The target is a phage ABA sandwich domain-containing protein from Rufibacter, or possibly one domain of it: MMAFEFFLGGYGRSNFWVRLQDGYLHCAEGMGPYVEQEKTVSITDRPVWQNLVVFLENCRWKKKYVEMICDGTQWELNWQTPQQKLKSYGSNHYPADFDQFLILLNACLLEAGFTINQ

The starting design is a helical minibinder of 65 residues: SLLEEFLDLKRIFGKAAVRRAPREEIKKITEKILSVLEKMRKAGIITEKEEKAYKEKLEALAFYS

The predicted pose of the binder on its target:
Amino acid sequence: MMAFEFFLGGYGRSNFWVRLQDGYLHCAEGMGPYVEQEKTVSITDRPVWQNLVVFLENCRWKKKYVEMICDGTQWELNWQTPQQKLKSYGSNHYPADFDQFLILLNACLLEAGFTINQ
Amino acid sequence: SLLEEFLDLKRIFGKAAVRRAPREEIKKITEKILSVLEKMRKAGIITEKEEKAYKEKLEALAFYS
């Protein structure tokens, strides 16, 4: 069974959550106490999803990427297949290919008009 | 460390809020953050002014969740 979840957020900025369920990516964006936008996109037979899956299958992120700064951005990635488990999170620090991950994820979300910004 | 714990709890709070976690879950996370902020102030990691600013932002967010 394939599981995917990603969070990126922080105080004073938009917060994003994406979760795979039943062949769809469920996306939420919120600021302050309110979810401002929710969208759903299919991953079935989508090449953009396969590109992201290939990236994740070759992903070697460490568990933790933290700069000791009180403000700023926090993020979390959870990815699981029968062959692989990847749990990675950070605060104000990122793996070198984090931008590539966001490009691939945003390609999956483009149809819904969703863009996650770092 | 206390600062790492604070950063972890901020991440947990943000994720809970945007996924519309139950109000009791948000409340429990909020209580943990407030406790860590107090410990950070007492340990000199943040000032009293900084603690107050973080508390005000957090309580406003938790109140509307």
């Amino acid at each position: 069974m394939m599981a995917f979840e990603f969070f990126l957020g922080g105080y004073g900025r938009s917060n994003f959550w994406v979760r795979l369920q039943d062949g769809y990516l469920h996306c939420a964006e919120g600021m302050g106490p309110y979810v401002e936008q929710e969208k759903t996109v299919s991953i079935t037979d989508r090449p953009v999803w396969q590109n992201l899956v290939v990236f994740l299958e070759n992903c070697r992120w460490k568990k933790k990427y933290v700069e000791m700064i009180c403000d700023g951005t926090q993020w979390e990635l959870n990815w699981q297949t029968p062959q692989q488990k990847l749990k990675s999170y950070g605060s104000n620090h990122y793996p070198a290919d984090f931008d590539q991950f966001l490009i691939l994820l945003n390609a999956c979300l483009l149809e819904a008009g969703f863009t996650i910004n770092q | 460390s206390l600062l790492e714990e604070f950063l972890d709890l901020k991440r947990i709070f943000g994720k809970a809020a945007v996924r519309r976690a139950p109000r009791e879950e948000i409340k429990k996370i909020t209580e943990k953050i407030l406790s860590v902020l107090e410990k950070m102030r007492k340990a000199g990691i943040i000032t009293e002014k900084e603690e107050k600013a973080y508390k005000e932002k957090l309580e406003a967010l938790a109140f509307y969740s």

The site is a surface of strands bordered by loops. Binder helix 1 lies across it, running from the target's M68 and C70, past aromatic F7 and W17 and acidic E5 and E76, to V35 and E38. Binder helix 3 meets the target's loops at Y11, G32 and D71. All structures and binding changes described here are computed predictions, not experimental observations.

## Variant 1: A17L, L58V

In the starting design, binder A17 on helix 1 only grazes target V35, and L58 on helix 3 only grazes target Y11. Substituting both is predicted to be helpful. L17 now rests against target P33 and V58 against Y11. Better nonpolar packing may account for the gain, though neither substitution is tested alone. This variant becomes the current lead.

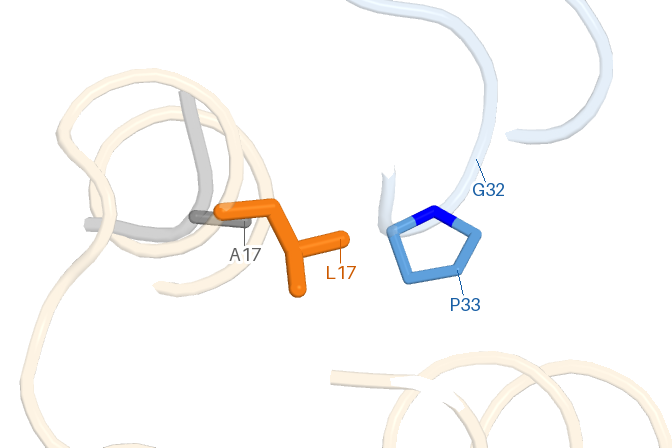
A17L near target G32 and P33, with the old side chain in gray, the new one in orange and target residues in blue. Dashes in these pictures mark polar contacts in a single prediction; the description keeps to bonds found in a majority of the models.

## Variant 2: F6Y

Binder F6, early in helix 1, lies against target C70. Adding a hydroxyl to its ring is predicted to stabilize the complex, and Y6 is carried forward. The tyrosine keeps the same partner and shows no new hydrogen bond to the target, while binder L17 and V58 lose their recent packing. The contacts do not explain the improvement.

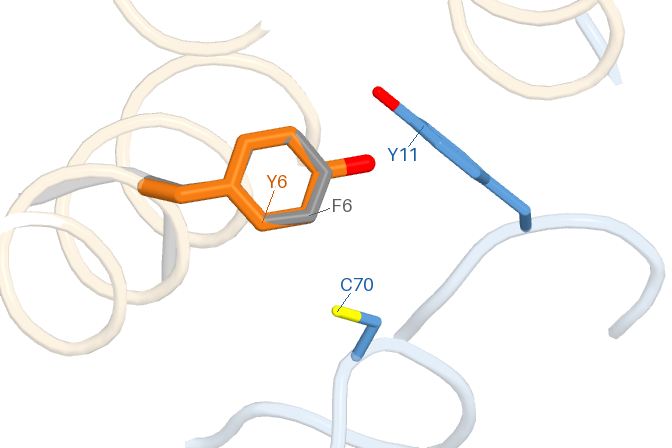
F6Y beside target Y11 and C70.

## Variant 3: R19I, R20Q, Y54R, S65N

Binder R19 ends helix 1 against target W17, and R20, in the following loop, touches target V35 and forms a salt bridge with E38. On helix 3, Y54 contacts target C70 and hydrogen-bonds to D71, while the binder's terminal S65 brushes target P33. The variant is superior by the score and becomes the current lead.

I19 stays on W17, Q20 keeps V35 and hydrogen-bonds to E38, and N65 has no lasting partner. R54 retains C70 and forms a salt bridge with D71. Binder L17 takes over target G32 from L61, and V58 returns to target Y11. The new charge pair and a nonpolar neighbor for the tryptophan are plausible contributors, but their shares cannot be separated.

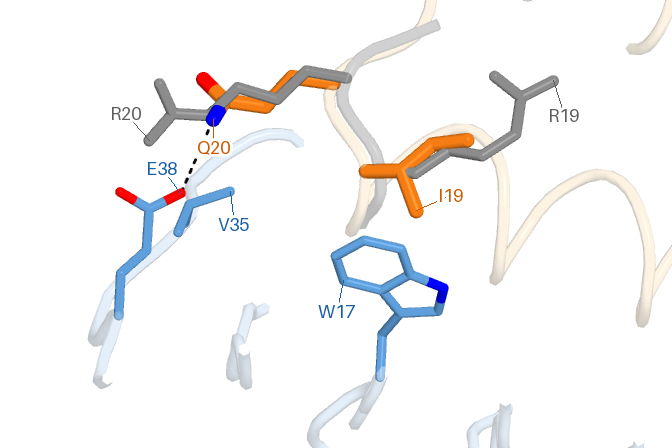
R20Q and R19I with target W17, V35 and E38.

## Variant 4: V18S

Binder V18, near the end of helix 1, nestles among target F7, N15, W17, A28 and E29. Serine here is predicted to be highly damaging, and the current lead stands. S18 reaches only F7, and binder R11 and K15 lose their packing against target F7 and W17, respectively. A small polar side chain probably leaves this partly aromatic surface poorly covered.

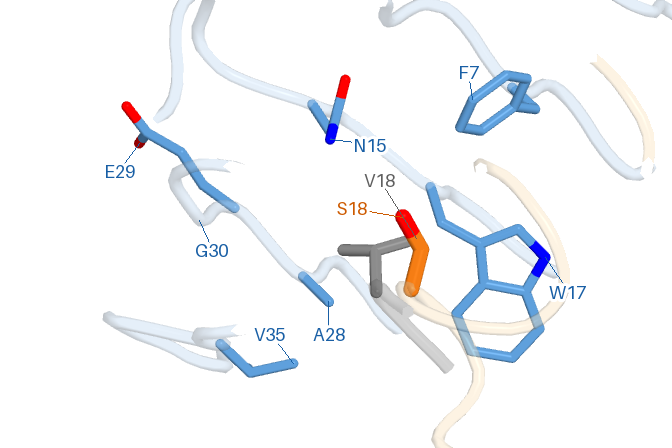
V18S among target F7, N15, W17, A28 and E29.

## Variant 5: Y6L, V18A, Q20N, K57M

In the current lead, Y6 touches target C70, V18 covers the patch around target F7 and W17, Q20 meets target V35 and E38, and K57 on helix 3 leans on target Y11. The variant is expected to be a much weaker binder and is set aside. It cannot be placed reliably on the target, so its contacts are unknown. Smaller side chains at positions 6, 18 and 20 may loosen both ends of helix 1.

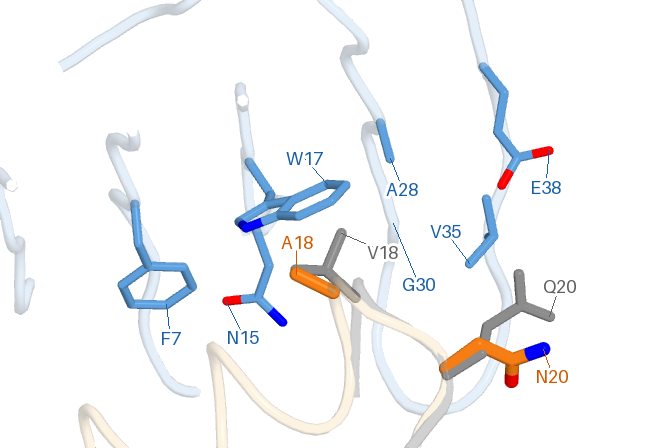
V18A and Q20N, overlaid on the earlier design's pose, near target F7, W17, V35 and E38.

## Variant 6: Y6L, K10M, I19H, R54Y

Binder Y6 and R54 both touch target C70, with R54 also paired to D71. K10 lies along target Y11 and Q74 and hydrogen-bonds to the C70 backbone, while I19 contacts target W17. Together the substitutions are predicted to destabilize the complex severely, and none is kept. No dependable bound arrangement emerges. Methionine cannot supply lysine's hydrogen bond, nor tyrosine arginine's charge, so a poorer hold on the C70 loop is one possible cause.

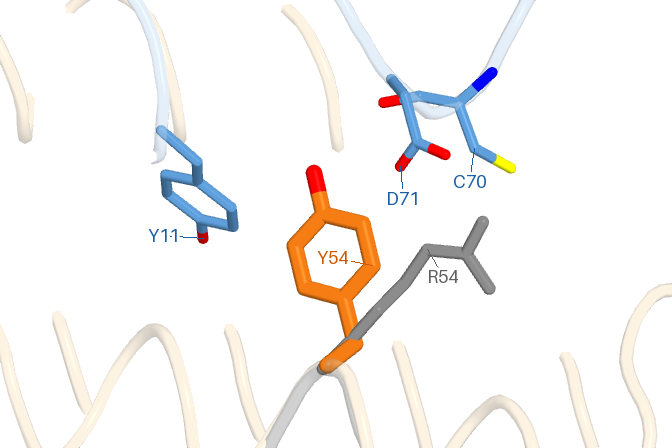
R54Y, overlaid on the earlier design's pose, near target Y11, C70 and D71.

## Variant 7: V18A

Alanine alone replaces the binder valine seated among target F7, N15, W17, A28 and E29. The result is far inferior by the score, leaving the current lead in place. Like serine, A18 retains only F7. Since alanine is nonpolar and also fares badly, the likely problem in both cases is the loss of valine's branched bulk. This substitution could also be enough to explain variant 5.

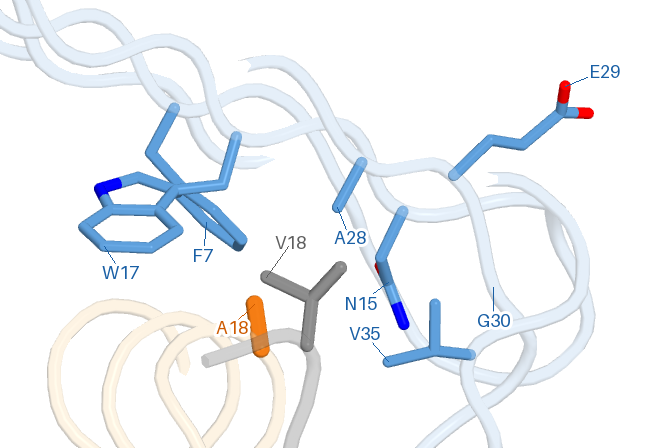
V18A among target F7, N15, W17, A28 and E29.

## Variant 8: E4D, G14T, L17F, I19W

All of these positions lie on helix 1. Binder E4 pairs with target K64 and touches M68, G14 skims target F7 and N15, L17 meets target G32, and I19 meets target W17. The combination is predicted to be very harmful and is dropped.

D4 keeps the salt bridge but loses M68. The larger residues gain target contacts: T14 sits against F7 and G9, F17 against G32 and P33, and W19 against W17 and A28. However, binder V18 loses target A28 and E29, and R11 loses target F7. The added bulk may lift the helix out of its seat.

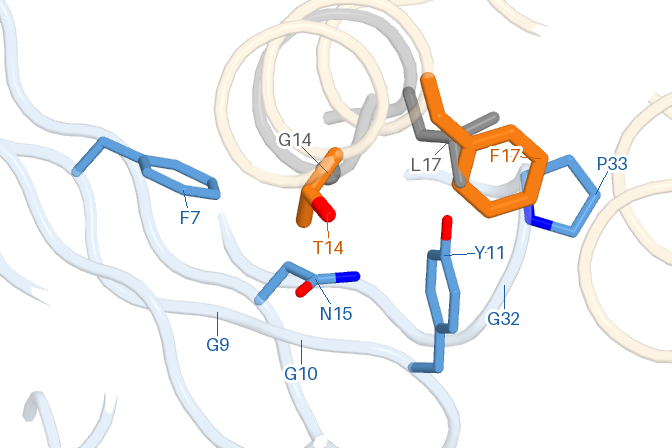
L17F and G14T with target F7, G9, G32 and P33.

## Variant 9: K10L, L17K, Q20N, V58K

Binder K10 contacts target Y11, Q74 and the C70 backbone. L17 and V58 cover target G32 and Y11, respectively, and Q20 reaches target V35 and E38. A much weaker binder is expected from these substitutions, so the current lead remains.

L10 touches target D71 but lacks the backbone hydrogen bond, both new lysines make only glancing contact, and N20 finds no steady partner. Exchanging charged and nonpolar side chains probably mismatches several spots at once, and a new hydrogen bond from binder Y6 to target D71 does not compensate.

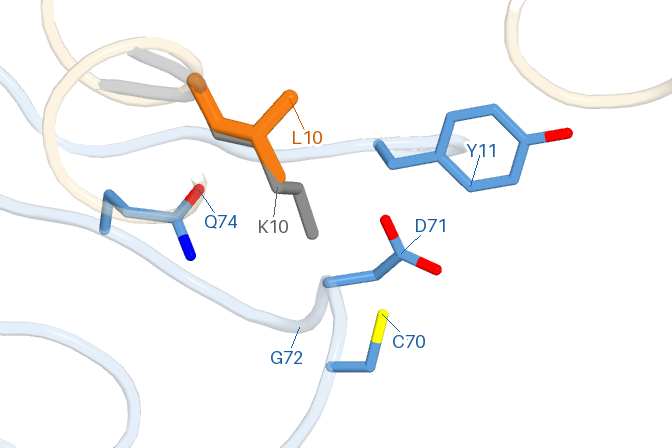
K10L with target Y11, C70, D71, G72 and Q74.

## Variant 10: L7F, K15A, I33N, L61A

Binder L7 sits against target C70 and S91, and K15 forms salt bridges with target E5 and E76 while lying along F7 and W17. Target Y11 is contacted by binder L61 and, faintly, by I33 of helix 2. This set is predicted to be severely damaging and is not retained. Its placement is too uncertain to give contacts. Removing the positive charge between the glutamates is a plausible cost, and asparagine at position 33 might disturb the binder's own fold.

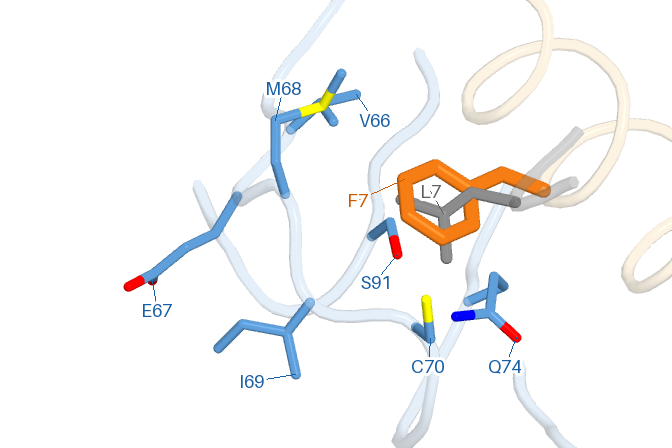
L7F near target V66, M68, C70, Q74 and S91.

## Variant 11: L7T

Here only binder L7, the helix 1 neighbor of target C70 and S91, is changed. Threonine is predicted to destabilize the complex greatly, so leucine stays. T7 loses C70 and hardly reaches target Q74 and S91. The position seems to need leucine's nonpolar reach, although threonine's lower tendency to form helices may also matter.

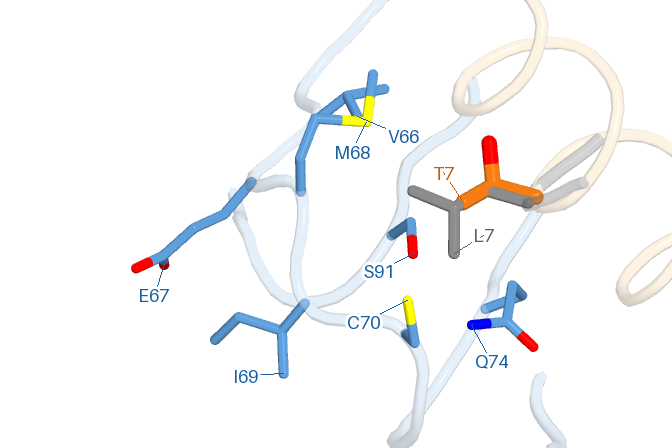
L7T near target M68, C70, Q74 and S91.

## Variant 12: Y6F, L7A, K15A, L17V

Each substitution trims a side chain on helix 1. Binder Y6 and L7 share target C70, L7 also meets target S91, K15 bridges target E5 and E76, and L17 touches target G32. By the score, the variant is far inferior, and it is discarded. No trustworthy pose is available to interpret. Shortening L7 is suspect in light of variant 11, and losing the K15 salt bridges may add to the cost.

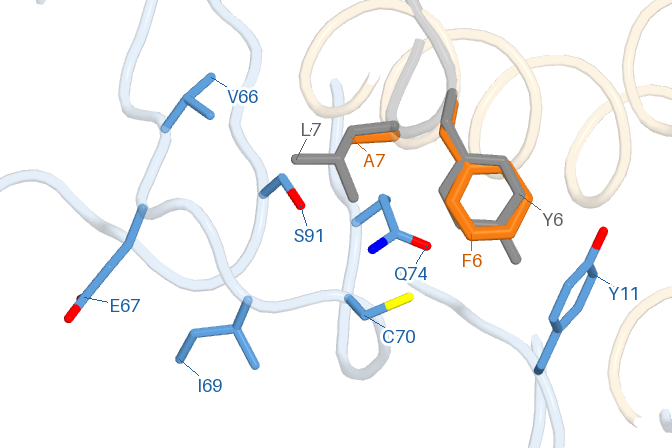
L7A and Y6F with target Y11, C70, Q74 and S91.

## Variant 13: G14I

Binder G14 has no side chain and makes only marginal contact with target F7 and N15. Isoleucine is predicted to be harmful, though less so than the set containing G14T, and glycine is kept. I14 presses against target F7, G9, G10 and Y11, but binder K15, L17 and V18 lose target W17, G32 and A28, respectively. Despite some contacts gained elsewhere, the pattern suggests that glycine allows a close approach that helps its neighbors pack.

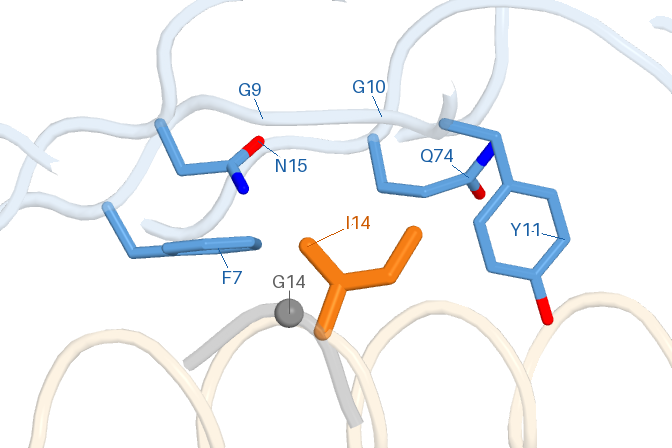
G14I with target F7, G9, G10, Y11 and N15.

## Variant 14: Y6F, D8Q, R54K, L61F

Binder Y6 and R54 contact target C70, and R54 also pairs with D71. D8 on helix 1 just reaches target Y89, and L61 rests on target Y11. The substitutions are predicted to be strongly harmful, and the current lead is unchanged.

K54 preserves arginine's partners, Q8 remains peripheral, and F61 spreads over target Y11, G32 and P33, while F6 nearly loses C70. Reversing the helpful F6Y substitution probably contributes, but these contacts leave the size of the drop unexplained.

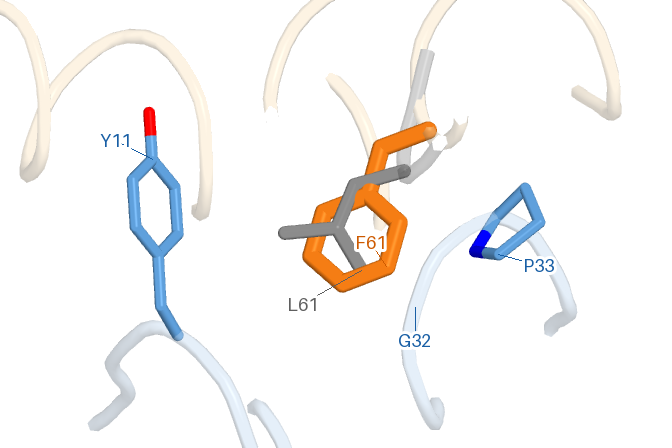
L61F beside target Y11, G32 and P33.

## Variant 15: R54E, K57Q

These substitutions remove positive charge from helix 3, where binder R54 engages target C70 and D71, and K57 lies against target Y11. The variant is expected to be a weaker binder and is not adopted. Q57 keeps Y11, but E54 loses both of arginine's partners and merely brushes Y11. Binder L3 and Y6 also come away from target C70. Repulsion between E54 and target D71 is a likely cause, though the charge reversal is not tested alone.

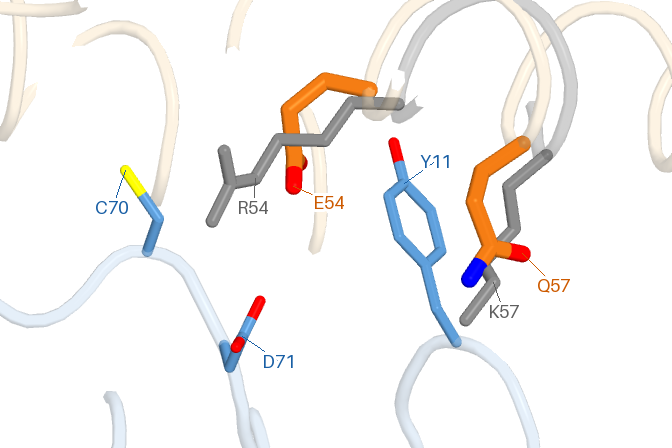
R54E and K57Q with target Y11, C70 and D71.

## Variant 16: F63M

Binder F63, in the loop after helix 3, lies against target P33 and Y34. Methionine is predicted to be tolerated, with essentially no change, and the current lead keeps F63. M63 touches the same residues, which suggests that a flexible nonpolar chain serves here about as well as a ring.

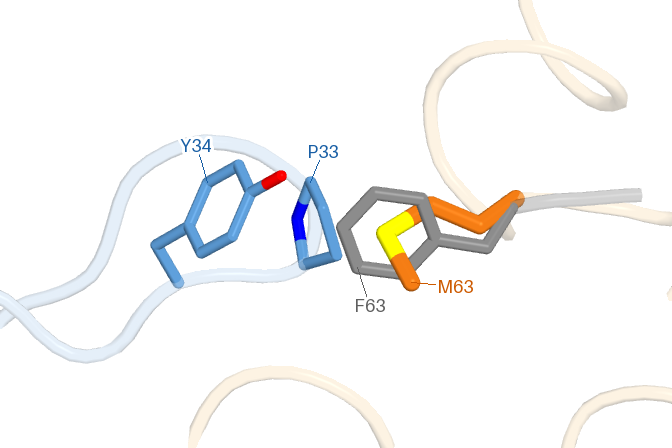
F63M beside target P33 and Y34.

## The resulting design and its site

Variant 3 is the best design overall. It carries F6Y, A17L, R19I, R20Q, Y54R, L58V and S65N, and is expected to be a much stronger binder than the starting design.

Its sequence is: SLLEEYLDLKRIFGKALVIQAPREEIKKITEKILSVLEKMRKAGIITEKEEKARKEKVEALAFYN

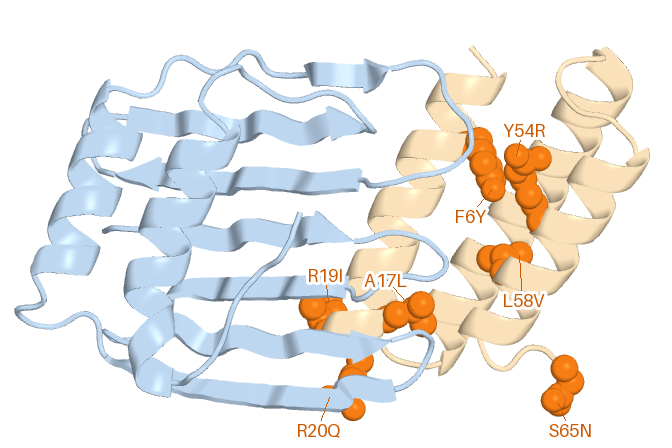
The whole final complex, with the target in pale blue, the binder in pale orange and side chains that differ from the start as orange spheres.

The predictions favor a binder whose first helix lies close against the target's strands. The clearest evidence comes from single substitutions, which support a branched nonpolar valine at 18 among target F7, W17 and A28, leucine at 7 against target C70 and S91, tyrosine over phenylalanine at 6, and glycine over bulky isoleucine at 14.

Around these, the favored design complements the target's charges: binder R11 and K15 meet target E76, K15 also meets E5, R54 pairs with target D71, and E4 with target K64. Binder K10 and Q20 hydrogen-bond to the target's C70 backbone and E38, respectively. Nonpolar side chains at binder positions 13, 58 and 61 cover target Y11, while those at 17 and 19 cover target G32 and W17. These roles are less certain, since they rest on modelled contacts and grouped substitutions. Position 63 accepts phenylalanine or methionine.

The predictions argue against shrinking binder residues 7 or 18 and against crowding position 14, even when the added bulk makes new contacts. More tentatively, they disfavor removing the lysines at 10 and 15 or placing an acidic side chain opposite target D71.